# Editing a nanobody against the glycine cleavage system H protein

How does a binder grip a surface that offers mostly small side chains and backbone? This site on the glycine cleavage system H protein of Bordetella avium consists largely of β-strands, where valines and glycines lie among lysines and acidic residues. A nanobody must cover the nonpolar parts while leaving the polar groups with either water or a partner. Every structure and binding outcome described here is a computed prediction, not a measurement.

Target sequence: MSLPTDRKYTTSHEWVKAEGDVFVVGITENAQDQLGDLVFVGDVSVGANLKAGETAGVVESVKAASDIYAPVDGVIVAFNDELEANPNLINESAFTAWIFKIKPLNAADADKLLDAAGYEAVANG

Starting nanobody: QVQLQESGGGLVQAGGSLRLSCAASGSITSKYVLGWYRQAPGKQRELVAVIFIGNSMYADSVKGRFTISRDNAKNTVYLQMDSLRPEDTAVYYCNALDVYGKLENYWGQGTQVTVSS

Residues are numbered sequentially along each chain, not by an antibody scheme. Each design is compared with the parent, the best design so far.

At the start, the binder's F52 in CDR2 rests against target V46, G47, V75 and V77. Binder Y37 hydrogen-bonds to target K103, and CDR3 reaches toward target E19, D21 and V22.

## I53R

With I53R, the nanobody is expected to be a much weaker binder. In the parent, this CDR2 isoleucine lies against target V46, whereas the arginine design cannot be placed on the target reliably. A valine offers nothing to compensate a charged group, which probably makes arginine a poor neighbor. The parent stays.

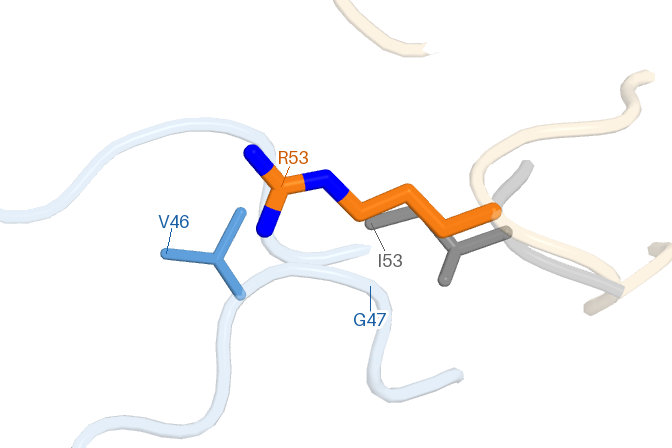
I53R beside target V46 and G47, with the old side chain in gray, the new one in orange and the target's residues in blue. Throughout, dashed lines are the polar contacts of just the one model drawn; the text goes by what most predictions agree on, which may be fewer bonds.

## K102D + L103F

The CDR3 pair K102D + L103F is expected to enhance affinity. Binder position 102 has no lasting contact with the target as either lysine or aspartate. At binder position 103, leucine meets target E19 and V22, while phenylalanine meets V22, V77 and K101.

The ring plausibly suits a surface formed by valines and the hydrocarbon stem of a lysine. The charge reversal could also matter, however, so neither edit can take the credit alone. Both are carried forward.

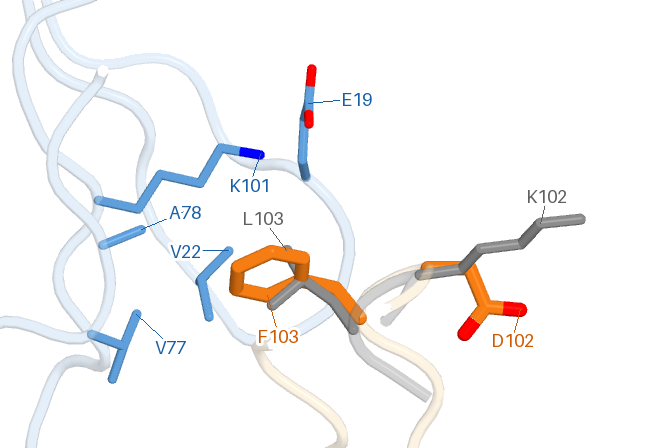
L103F and K102D, shown with target E19, V22, V77, A78 and K101.

## F103H

F103H is expected to reduce affinity sharply. The parent's phenylalanine covers target V22, V77 and K101, but with histidine no dependable complex emerges. Histidine is also aromatic, yet it is smaller and its nitrogens favor hydrogen bonds, which suggests that this patch needs a nonpolar surface as well as a ring shape. Phenylalanine stays.

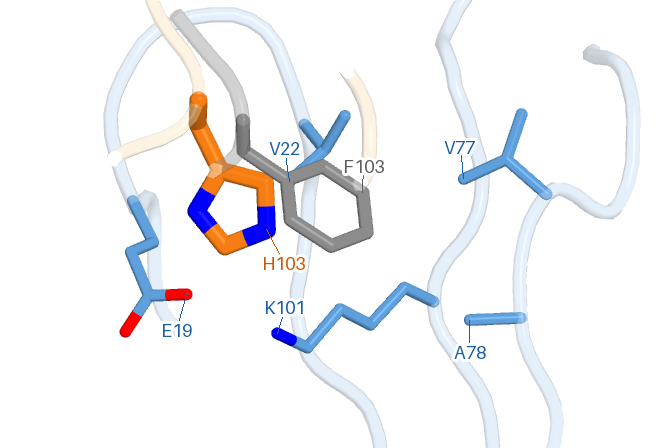
F103H near target E19, V22, V77, A78 and K101.

## L97Y

A much weaker binder is expected from L97Y. The binder's L97, in CDR3, only grazes target V22 and K103, and the tyrosine design has no well-defined binding mode. A light contact need not mean spare room: the rigid ring may crowd the interface or disturb the loop. The edit is dropped.

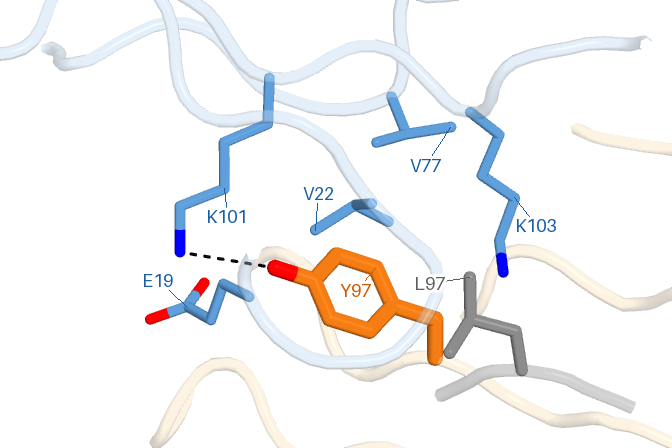
L97Y with target E19, V22, V77, K101 and K103.

## N55E + N95V

Together, N55E + N95V are expected to lower affinity greatly. In the parent, binder N55 in CDR2 hydrogen-bonds to the backbone of target G47, and binder N95 in CDR3 brushes target K103. The position of the edited nanobody is uncertain.

Glutamate is longer than asparagine and cannot donate a hydrogen bond, while valine removes a polar group near a lysine. Either could be responsible, and neither is kept.

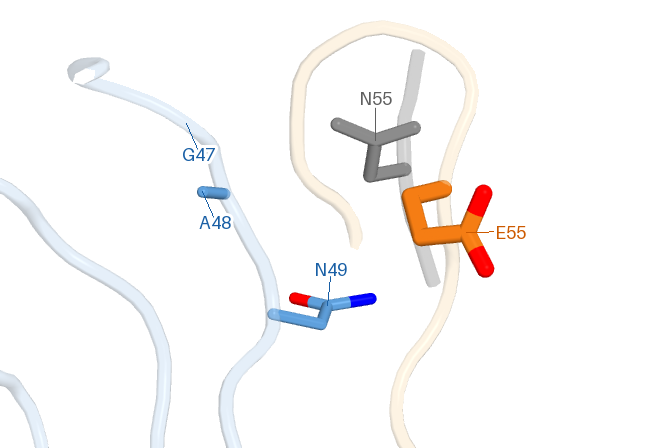
N55E near target G47, A48 and N49, with the variant laid onto the earlier design's pose.

## F52L + A59K

The design with F52L + A59K is expected to be a far weaker binder. The parent's F52 spans target V46, G47, V75 and V77, and its A59 just reaches target L105. After these CDR2 edits, no convincing arrangement is found.

Leucine may cover the valines less fully, and lysine brings bulk and charge close to a target leucine. The two effects cannot be separated, and the parent is unchanged.

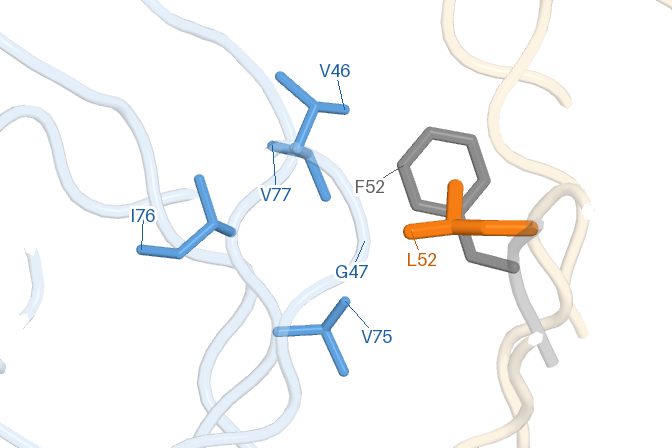
F52L beside target V46, G47, V75, I76 and V77.

## M57T + N105Y

Affinity is expected to fall steeply with M57T + N105Y. Binder M57 in CDR2 stretches across target N49, D73, G74 and L105, while binder N105 in CDR3 sits against target D21 and hydrogen-bonds to it. The variant lacks a trustworthy pose.

Threonine has little of methionine's flexible reach, and tyrosine would put its hydrogen-bonding group well beyond asparagine's. Either change might explain the result, and both are discarded.

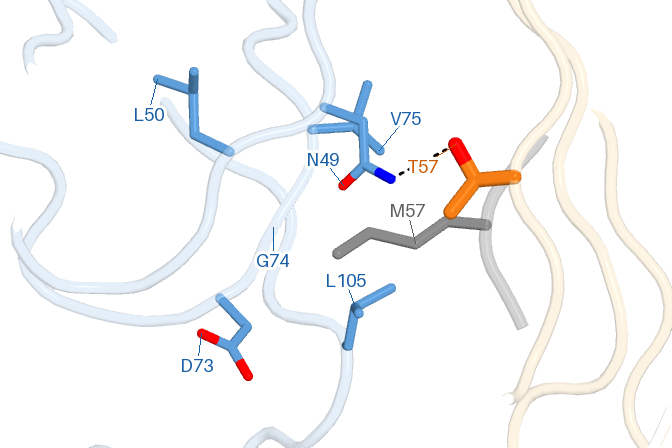
M57T with target N49, L50, D73, G74, V75 and L105.

## V50I + L97V

V50I + L97V is expected to give a much weaker binder. In the parent, V50 in CDR2 presses against target K103, which binder L97 also touches lightly. The prediction for the variant settles on no clear placement.

Both edits are chemically conservative, but one adds a carbon and the other removes one beside the same lysine. The fit there may be sensitive to shape, although the responsible edit is unknown. The parent stands.

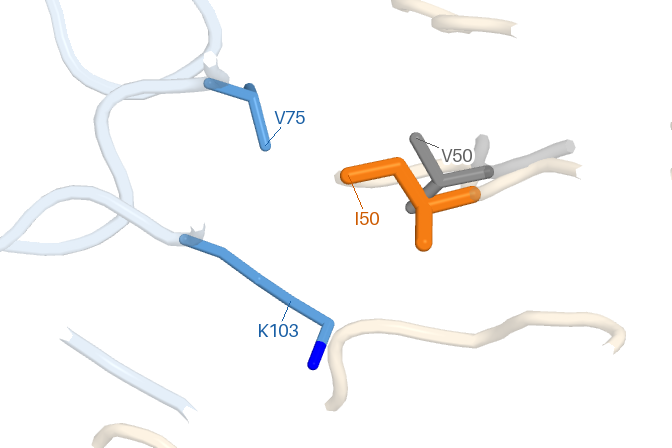
V50I near target V75 and K103.

## Y58S + L97I

The combination Y58S + L97I is expected to reduce affinity. Binder position 58 in CDR2 skims target L105 as either tyrosine or serine. Binder I97 makes firmer contact with target K103 than leucine does, but no longer grazes V22. Elsewhere, binder V33 in CDR1 trades target K103 for V77, and binder N55 settles against target G47.

The interface seems to rearrange without benefit, and the contacts do not show which edit causes the loss. Neither is retained.

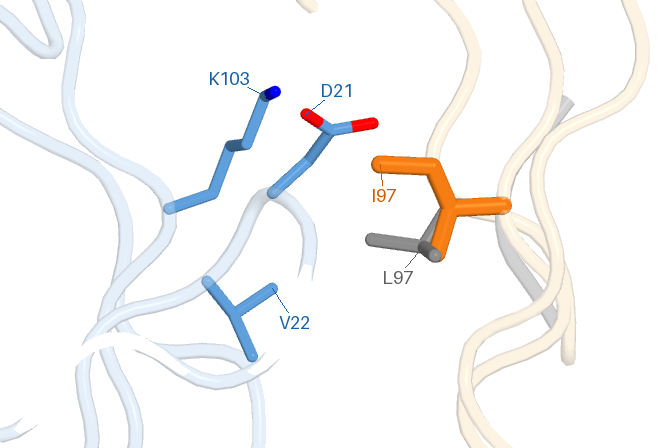
L97I with target D21, V22 and K103.

## Y58L + L97F

For Y58L + L97F, the expectation is a far weaker binder. The parent's Y58 makes marginal contact with target L105, as its L97 does with target V22 and K103. The new design has no credible docked position.

The result resembles that of L97Y, consistent with a ring fitting poorly at binder position 97, though Y58L may contribute. Both edits are set aside.

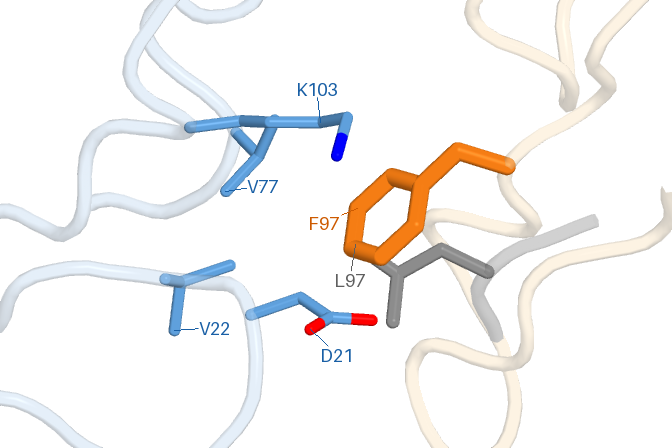
L97F near target D21, V22, V77 and K103.

## F52Y

F52Y is expected to cut affinity substantially. Phenylalanine lies over target V46, G47, V75 and V77, whereas the tyrosine design cannot be positioned with confidence. The only addition is a hydroxyl, which may lack space or a hydrogen-bond partner on this mostly nonpolar patch. The parent keeps F52.

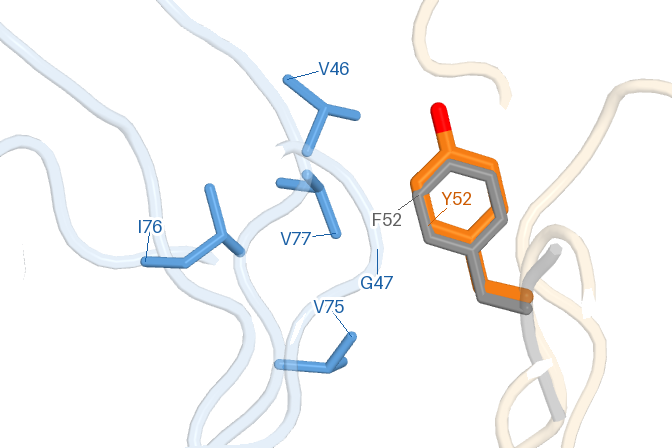
F52Y beside target V46, G47, V75, I76 and V77.

## Y100S

With Y100S, the nanobody is expected to be a stronger binder. This CDR3 position makes no persistent contact with the target before or after the edit, so the contacts do not explain the gain. An effect on loop conformation is possible but speculative. This design becomes the parent.

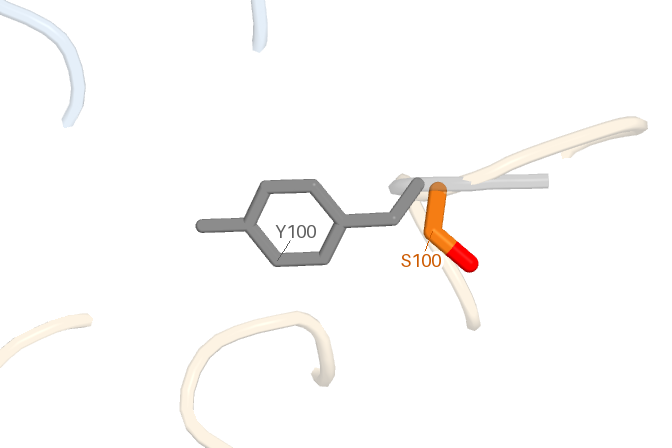
Y100S, with no target residue close enough to be drawn.

## T29N + I53L

Enhanced affinity is expected from T29N + I53L. Binder position 29 in CDR1 forms no stable target contact with either side chain. At binder position 53, leucine keeps the contact with target V46 and extends it to G47.

Leucine is nonpolar like isoleucine but branches farther from the backbone, which may help it reach the glycine. That is a plausible source of the gain, but T29N could share in it. Both edits are carried forward.

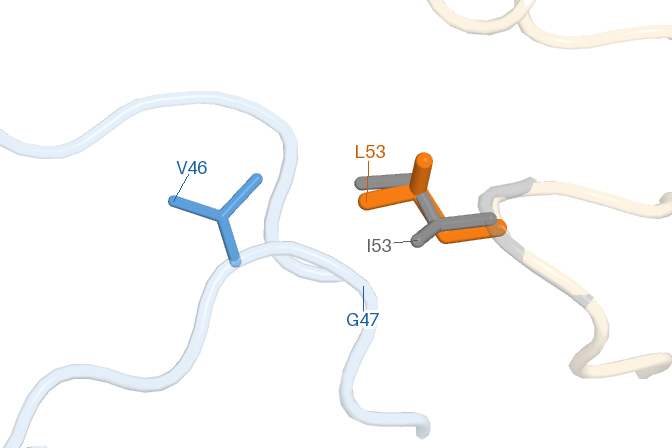
I53L against target V46 and G47.

## F52I + F103Q

F52I + F103Q is expected to make a weaker binder. Binder I52 still meets target V46 and V77 but loses G47 and V75. Binder Q103 gives up the ring's contacts with target V22, V77 and K101, and instead hydrogen-bonds to the backbone of target E19 and D21.

Other residues adjust. Binder N55 rests against target G47 but loses its hydrogen bond there, binder M57 shifts from target D73 to V75, and binder V33 leaves target K103. The backbone of binder V99 gains a hydrogen bond to target K101.

The new hydrogen bonds apparently fail to repay the lost interactions, perhaps because water already satisfies such polar groups in the unbound proteins. The cost cannot be divided between the edits, and the parent stays.

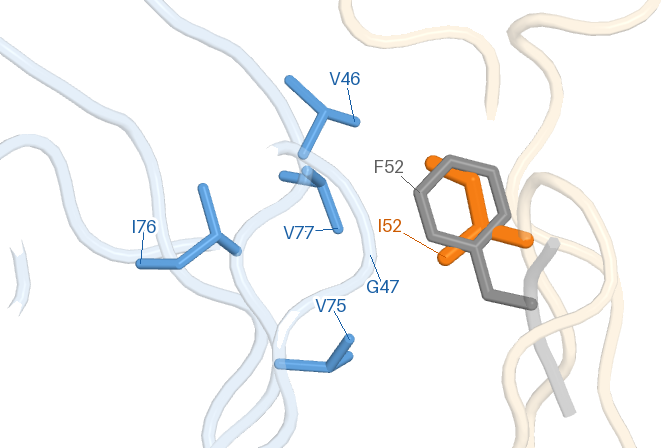
F52I near target V46, G47, V75, I76 and V77.

## F52Y alongside N29, L53 and S100

In the current parent, F52Y is expected to reduce affinity, though less severely than before. This time the complex remains defined, and tyrosine meets the same target residues as phenylalanine: V46, G47, V75 and V77. The contacts alone therefore do not explain the loss, but a poorly accommodated hydroxyl would fit both results. The edit is not kept.

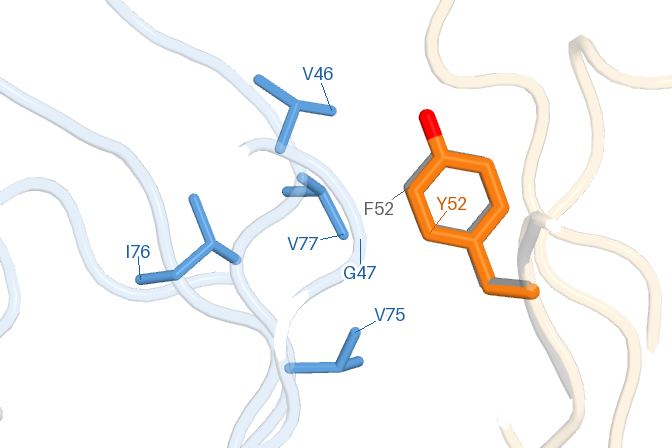
F52Y with target V46, G47, V75, I76 and V77.

## The resulting nanobody

The best design carries T29N + I53L + Y100S + K102D + L103F. It is expected to be a much stronger binder than the starting nanobody, although its predicted interface is only moderately confident.

Final sequence: QVQLQESGGGLVQAGGSLRLSCAASGSINSKYVLGWYRQAPGKQRELVAVIFLGNSMYADSVKGRFTISRDNAKNTVYLQMDSLRPEDTAVYYCNALDVSGDFENYWGQGTQVTVSS

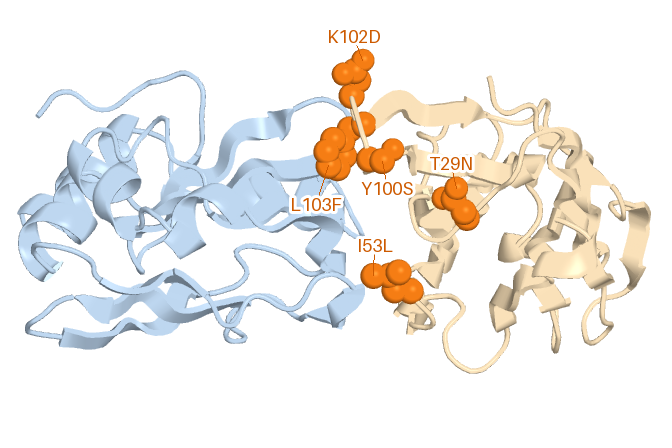
The whole final complex, with the target in pale blue, the binder in pale orange and the side chains that differ from the start as orange spheres.

## What this target wants from a binder

The predictions favor nonpolar coverage of the target's valines. That means phenylalanine at binder position 52 over target V46, G47, V75 and V77, with an aliphatic neighbor at 53, leucine in the best design. They also favor phenylalanine at binder position 103 against target V22, V77 and K101. Binder V33, L47, M57 and V99 supply further nonpolar contact.

The best model keeps hydrogen bonds from binder Y37 to target K103, binder N55 to the backbone of target G47, the backbone of binder S56 to target N49, and binder N105 to target D21. Their individual contributions are untested. Away from direct contact, serine is favored over tyrosine at binder position 100.

The predictions disfavor tyrosine at binder position 52, arginine at 53, histidine at 103 and tyrosine at 97. Every design that replaces the binder's F52 or L97 is expected to lose affinity, though many carry a second edit. Overall, they favor leaving the residues around target K103 as they are and keeping added polar groups off the valine patches.